Designing a Minibinder for an S-Protein Homolog

A tryptophan, next to a phenylalanine in a loop, is the most distinctive residue of this site on an S-protein homolog from Pentapetalae. The site also takes in a largely hydrophobic helix and a tyrosine-rich loop.

Target sequence, possibly one domain of the protein: MKAHNIFLLILGLATYITFISLKQQPYHHNYYYFGNNIYNIHIINGFTNNSSLPLIVWCSSDDDSGDIGGRALQERDDFSWSVETKFWKNTMYLCTMKLDQKRRKFQAFHGNRDVQRCNPTNHCFWLVKEDGFYFSNDEIYWQKDFSWI

Starting binder, 66 residues with two helices: DIENMSPEERRRRIQRLQIAVAILRIIGYYLDRRRSRGEGSEEDEELMALAEATHNRAMIILAQLA

Folding the sequences together gives this model.
Amino acid sequence: MKAHNIFLLILGLATYITFISLKQQPYHHNYYYFGNNIYNIHIINGFTNNSSLPLIVWCSSDDDSGDIGGRALQERDDFSWSVETKFWKNTMYLCTMKLDQKRRKFQAFHGNRDVQRCNPTNHCFWLVKEDGFYFSNDEIYWQKDFSWI
Amino acid sequence: DIENMSPEERRRRIQRLQIAVAILRIIGYYLDRRRSRGEGSEEDEELMALAEATHNRAMIILAQLA
């Protein structure tokens, strides 16, 4: 028996489970938007110490997109790139950051974490400051996610 | 209509939907692998569209239950 028939059964079960869980939901629109979308990821040097030392950034993806490459960011520089997401894979970009003696590797984009919080602007802004890494989808409201350590 | 739901029923629905989402992602991956090997078909694309729509609906419901 072909593996294709087993996948059809599993798809049918998944559809049935979804249907019986909430057969009717009157006002459930716009809580969360999902789809294959293009997101713009930004890394911004937010240091304010007026140093000539650049923020060195090197990013790569875990799929076939390859290495985004390295940049040396001066204060206020914005390094950005585009990501296309798919529902069946959790696209991830990992960045290595260095400034002077500070070093950190972090997930600049992770589909499960970031698609929801980057909507509706489709922008994921990382402001890198002396005390850590701040996230925003609009550059107005910033929330600190983690420190350099 | 189910306006009020016990915490235990809400948790069970969340768990079922999480399983469905995981299955739908596996199906999408499988169909994408077939496409990349040149083995995709018109039926594969119809199943992909159904899997995506079902996945997106499940995610909306999960967000409402959270």

All structures and effects on binding here are a model's predictions, not measurements. Each candidate carries mutations in the binder and is compared with the parent, the best design so far.

Problem: Is a candidate with leucine in place of Glu52 and serine in place of Ala63 an improvement over the parent?

Solution: No, it is predicted to be on par, and the parent stays. On helix 2, Leu52 keeps glutamate's contact with target Phe87 and adds Gly35, while Ser63 only grazes target Phe34. Gains along helix 2 may be offset by helix 1 contacts lost at target Ala14 and Thr18.

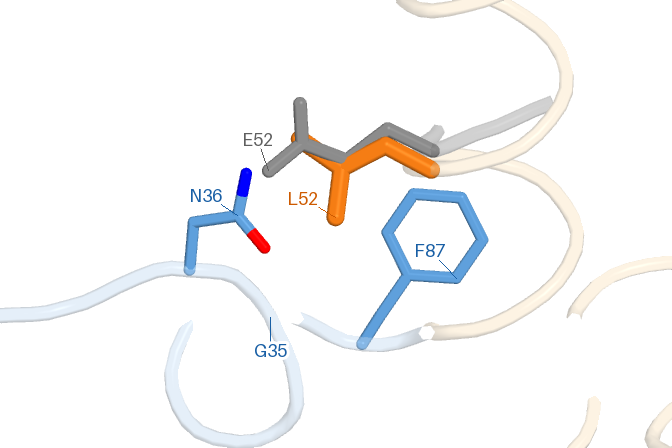
Leucine in place of Glu52 near target Gly35 and Phe87, with the old side chain gray, the new one orange and target residues blue. The close-ups each come from a single predicted structure, whose polar contacts are dashed; the description keeps to bonds found in a majority of the models.

Problem: True or false: glutamate in place of Ala20, with histidine in place of Leu47, weakens binding.

Solution: False; predicted binding barely shifts, and the parent stays. On helix 1, Glu20 keeps target Ala14 and trades Ile17 for a hydrogen bond to Thr18. On helix 2, His47 meets target Leu8 and Leu11 as leucine does. The binder shifts and loses other packing, perhaps cancelling the new bond.

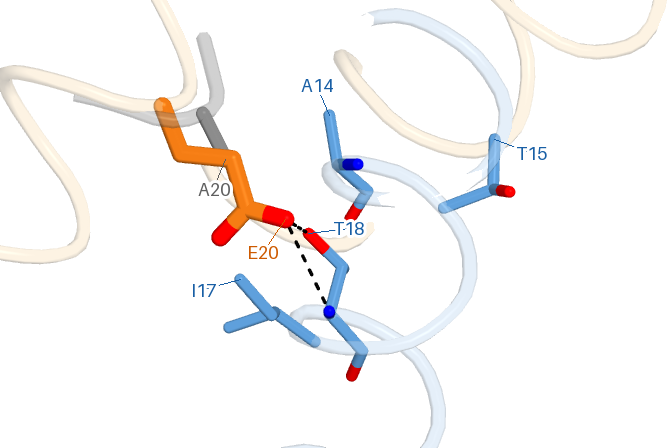
Glutamate in place of Ala20 near target Ala14, Ile17 and Thr18.

Problem: Does isoleucine in place of Tyr29 push affinity up or down?

Solution: Neither, the prediction suggests, so the parent stays. Both side chains reach from helix 1 to target Trp88, so this contact apparently needs no aromatic ring.

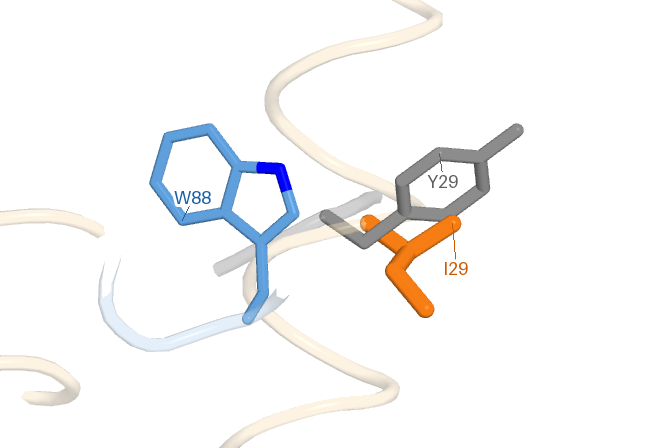
Isoleucine in place of Tyr29 beside target Trp88.

Problem: With phenylalanine in place of both Arg25 and Asp32, and glutamine in place of Met59, indicate the direction of any change in binding.

Solution: Sharply downward in the prediction, and the parent stays. In the parent's helix 1, Arg25 hydrogen-bonds to the backbone of target Phe87, and both it and Asp32 lie against Trp88. Met59, on helix 2, has no steady partner. The candidate cannot be placed reliably. Rigid rings may crowd the aromatic loop, but no single mutation can be blamed.

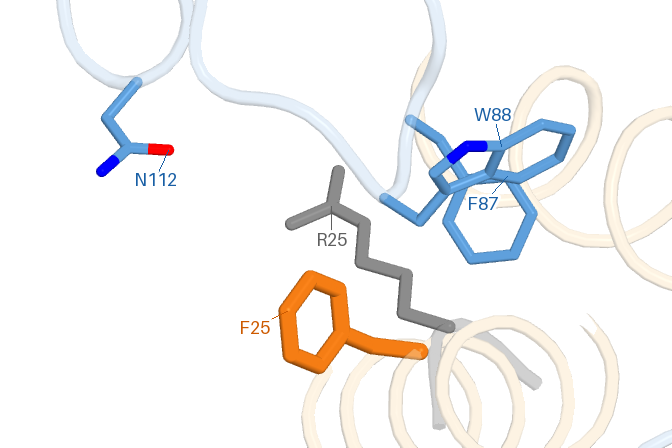
Phenylalanine in place of Arg25 near target Phe87 and Trp88.

Problem: Does methionine in place of Ile26, with tyrosine in place of both Ala51 and Ala63, improve on the parent?

Solution: No, it is a predicted step backward, and the parent stays. In the parent, Ile26 on helix 1 touches target Phe7; on helix 2, Ala51 meets target Phe87 and Ala63 has no regular contact. No dependable arrangement emerges for the candidate. Tyrosine may be too large for position 51, though that mutation is not isolated.

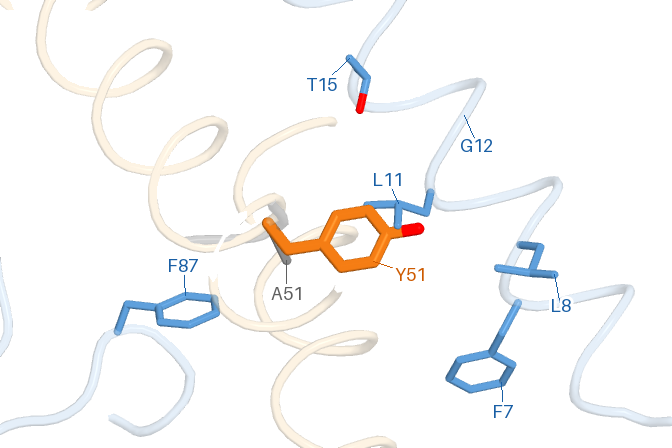
Tyrosine in place of Ala51, laid onto the parent's pose, near target Leu11, Thr15 and Phe87.

Problem: True or false: histidine in place of Leu17, tyrosine in place of Ile27 and methionine in place of Thr54 together weaken binding.

Solution: True; predicted binding is much weaker, and the parent stays. All the original residues face the target helix: from helix 1, Leu17 meets Thr18 and Ser21, and Ile27 meets Phe7, Ile10 and Leu11; from helix 2, Thr54 meets Thr15 and Thr18. The candidate's position is uncertain, perhaps because bulkier side chains disrupt close helix packing.

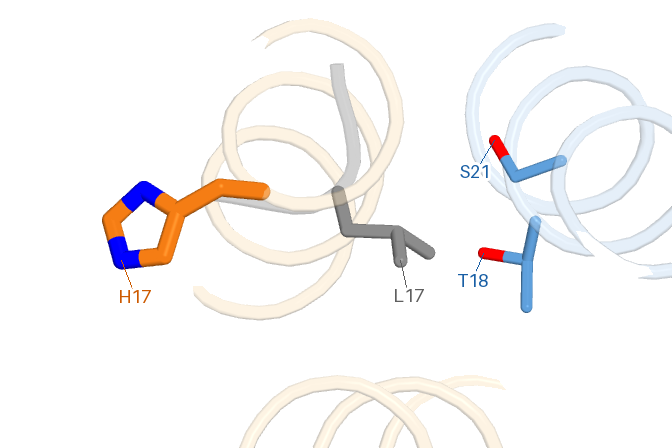
Histidine in place of Leu17, laid onto the parent's pose, near target Thr18 and Ser21.

Problem: Which way does asparagine in place of His55 move affinity?

Solution: Neither way, by the prediction, and the parent stays. Asparagine preserves this helix 2 contact with target Phe87, so the histidine ring seems dispensable.

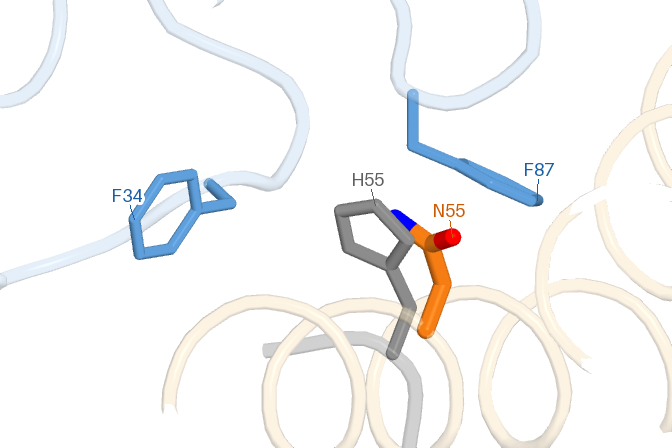
Asparagine in place of His55 near target Phe34 and Phe87.

Problem: For methionine in place of Arg25 and alanine in place of Glu52, give the direction of any change in binding.

Solution: Upward: predicted binding improves, and this candidate becomes the parent. Met25 gives up arginine's hydrogen bond and packing with target Phe87 but stays on Trp88. Ala52 still touches target Phe87, and binder Ile60 gains target Phe34. Uncharged side chains may suit the aromatic loop, though neither mutation is tested alone.

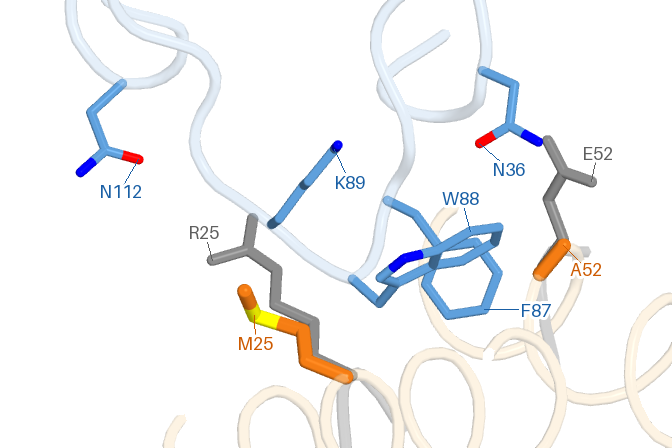
Methionine in place of Arg25 and alanine in place of Glu52 near target Phe87, Trp88 and Lys89.

Problem: Is arginine in place of Ala49 an improvement?

Solution: No, it is computed to be on par, and the parent stays. Neither side chain at this helix 2 position engages the target, which probably explains the indifference.

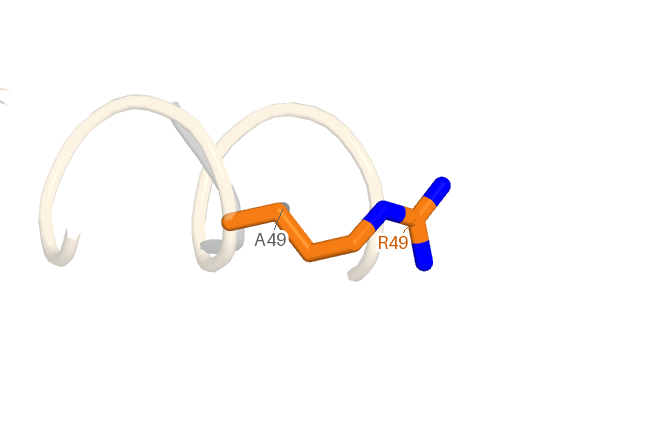
Arginine in place of Ala49, with no target residue close enough to be drawn.

Problem: True or false: valine in place of Arg57 weakens binding.

Solution: False; it is predicted to bind more strongly and becomes the parent. Both side chains reach target Thr18 and Leu22 from helix 2, but valine does so without bringing a charge to this largely nonpolar patch, a likely advantage. Elsewhere, binder Met25 gains target Lys89, Leu31 gains target Phe7 and Arg13 packs against target Gln24, while binder Leu17 leaves target Thr18.

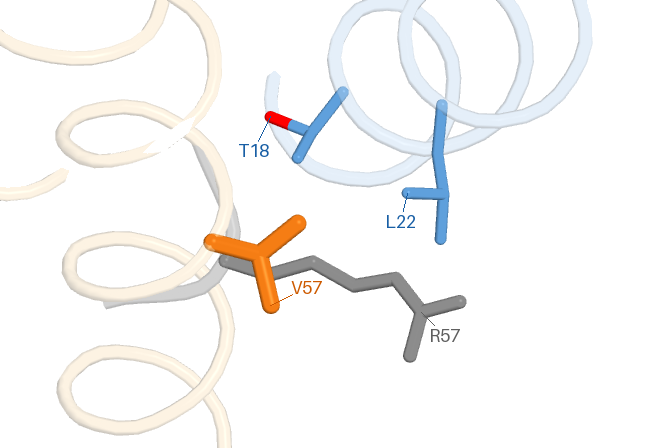
Valine in place of Arg57 near target Thr18 and Leu22.

Problem: Does tyrosine in place of Ile2 raise or lower affinity?

Solution: It lowers predicted affinity, and the parent stays. Neither side chain in this terminal loop holds a steady contact. Packing on target Lys89 and Tyr31 is lost elsewhere, but the local contacts do not explain why.

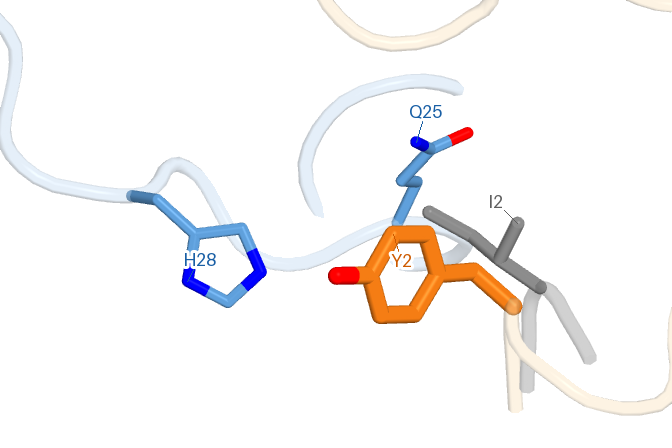
Tyrosine in place of Ile2 near target Gln25 and His28.

Problem: For phenylalanine in place of Gln64, indicate the direction of any change in binding.

Solution: Steeply downward, as modelled, and the parent stays. Gln64, near the end of helix 2, rests against target His29 and Tyr31, whereas the candidate has no trustworthy placement. A rigid, nonpolar ring may fit this loop poorly, despite its aromatic neighbors.

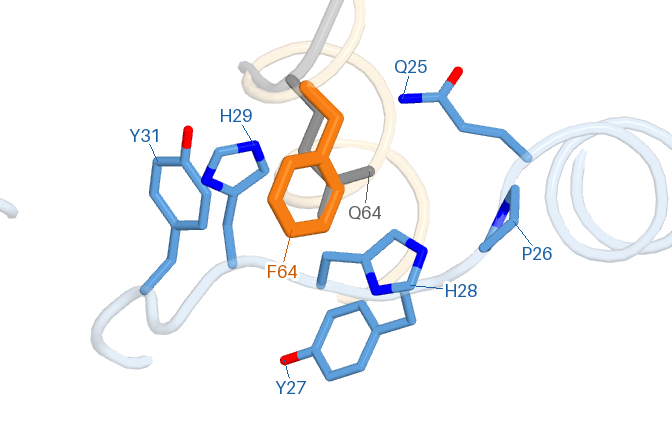
Phenylalanine in place of Gln64, laid onto the parent's pose, near target Tyr27, His29 and Tyr31.

Problem: Does isoleucine in place of Leu47 improve on the parent?

Solution: No, predicted binding is level, and the parent stays. Isoleucine, branched nearer the backbone, only brushes target Leu8 and Leu11, which leucine packs against. The looser fit seems to cost little.

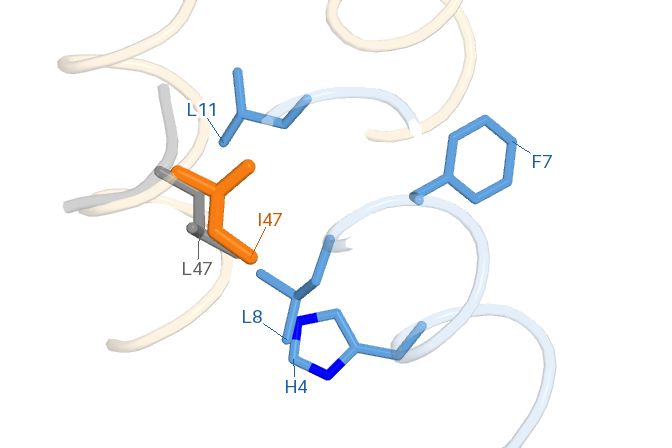
Isoleucine in place of Leu47 near target Leu8 and Leu11.

Problem: True or false: glutamate in place of both Arg13 and Tyr29 weakens binding.

Solution: True; it is predicted to be far weaker, and the parent stays. On helix 1, Glu13 exchanges arginine's packing on target Gln24 for a hydrogen bond to Ser21, while Glu29 remains on target Trp88. Contacts with target Tyr27, Tyr31 and Lys89 disappear. The charge reversal at position 13 is a plausible cause, but is not isolated.

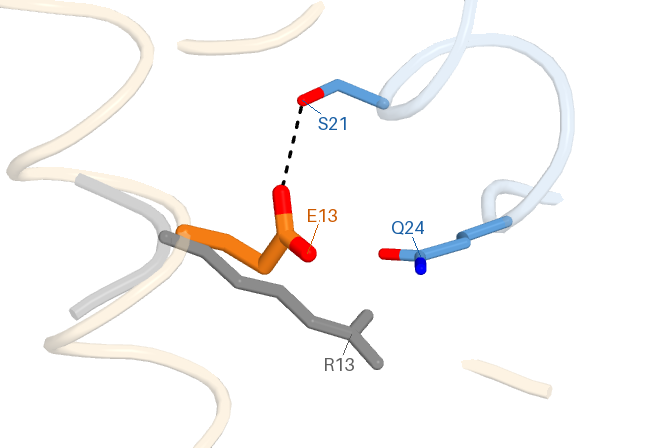
Glutamate in place of Arg13 near target Ser21 and Gln24.

Problem: Do isoleucine in place of Leu17 and histidine in place of Leu50 push affinity up or down?

Solution: Down, in the prediction, and the parent stays. Binder Ile17 makes only glancing contact where leucine rests on target Ser21. On helix 2, His50 keeps target Leu11 and adds a hydrogen bond to Thr15, but binder Leu47 and Thr54 lose those same partners, respectively. The polar ring may be displacing useful packing.

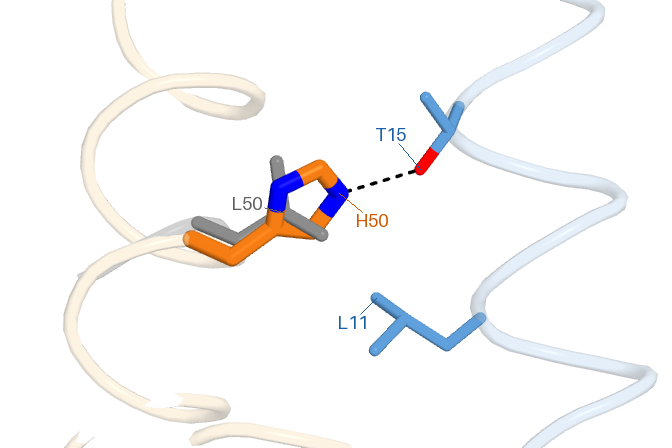
Histidine in place of Leu50 near target Leu11 and Thr15.

Problem: For glutamine in place of Met59 alone, give the direction of any change in binding.

Solution: Downward: predicted binding deteriorates, and the parent stays. In this parent, Met59 lies against target Phe34, a contact glutamine fails to hold. The ring probably prefers methionine's nonpolar chain to an amide of similar length.

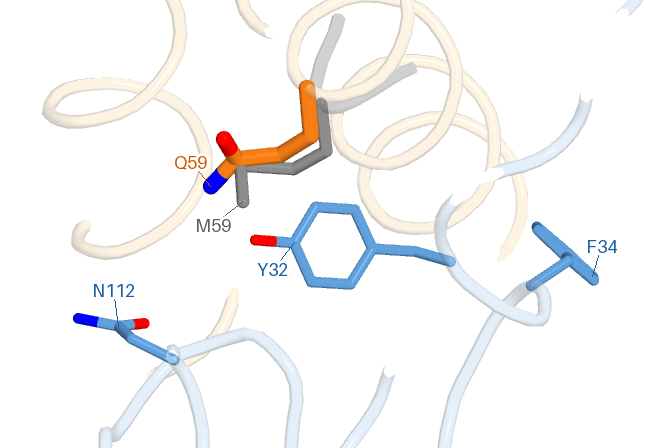
Glutamine in place of Met59 near target Tyr32 and Phe34.

Problem: Is a candidate with isoleucine in place of Leu17, glutamate in place of Tyr29 and methionine in place of Leu47 an improvement?

Solution: Yes, a predicted improvement, and it becomes the parent. Binder position 17 switches from target Ser21 to Thr18, and Glu29 stays on target Trp88. Flexible Met47 keeps target Leu8 and Leu11 and adds Phe7, which binder Ile27 and Leu31 release. Binder Arg13 also hydrogen-bonds to the backbone of target Gln24. Credit cannot be divided, but the success of Ile17 and Glu29 here suggests that His50 and Glu13 drive the earlier losses.

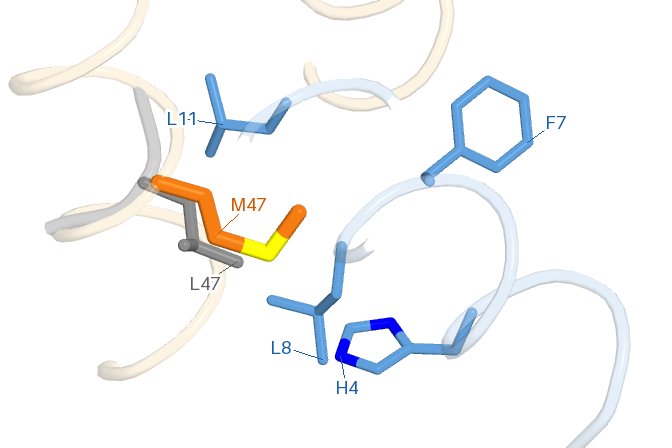
Methionine in place of Leu47 near target Phe7, Leu8 and Leu11.

Problem: True or false: arginine in place of Gln64 weakens binding.

Solution: True; predicted binding weakens, and the parent stays. Here Gln64 packs against target Tyr27 and Tyr31 and hydrogen-bonds to the backbone of His28. Arginine merely touches His28, and binder Ile60 loses both tyrosines too. As with phenylalanine, a larger side chain seems to fit less well than the neutral amide.

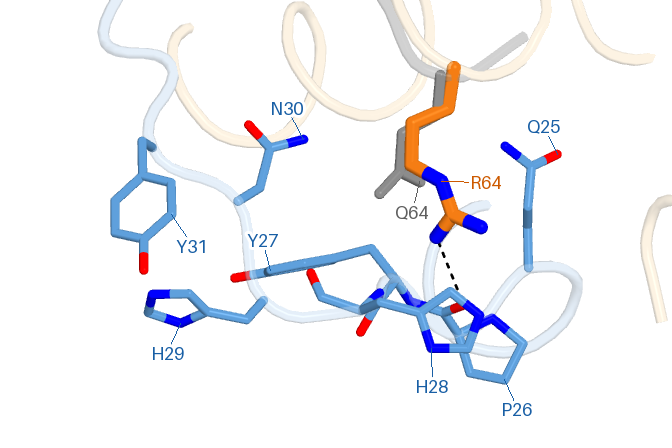
Arginine in place of Gln64 near target Tyr27, His28 and Tyr31.

The best design overall carries Ile17, Met25, Glu29, Met47, Ala52 and Val57. It is predicted to bind far better than the starting design, with a confidently modelled interface.

Final sequence: DIENMSPEERRRRIQRIQIAVAILMIIGEYLDRRRSRGEGSEEDEEMMALAAATHNVAMIILAQLA

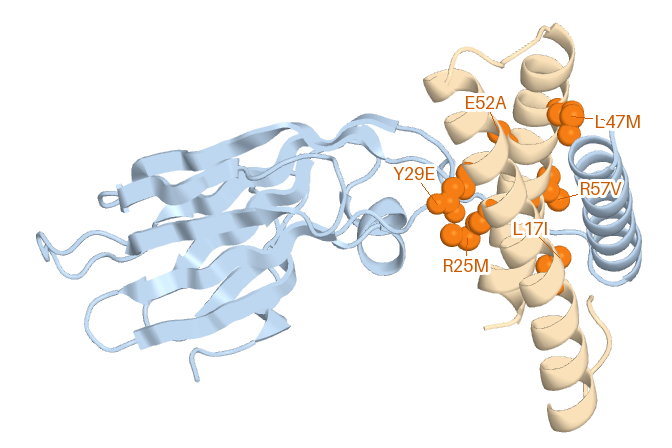
The whole final complex, with the target pale blue, the binder pale orange and the side chains that differ from the start as orange spheres.

Along the target helix, the predictions favor mostly nonpolar side chains of modest size. Valine at binder position 57 suits target Thr18 and Leu22, and Ala20, Ile23, Leu24, Ile27, Leu50 and Thr54 cover the stretch from target Ile10 to Thr18. Position 47 is tolerant, with methionine present in the best design. At the helix's end, target Gln24 appears to favor the binder's Arg13.

Around target Phe87 and Trp88, the favored arrangement has methionine at binder positions 25 and 48 and alanine at 51 and 52, while positions 29 and 55 accept varied chemistry. In the tyrosine-rich loop, the predictions favor binder Met59 against target Phe34, Ile60 against the aromatic rings, and Gln64 bonding to the backbone of target His28.

The predictions disfavor phenylalanine or arginine at binder position 64, glutamine at 59 and tyrosine at 2. On the weaker evidence of combined mutations, they also argue against glutamate at 13, histidine at 50 and new rings at closely packed positions. An added hydrogen bond does not seem to help when the surrounding packing is lost.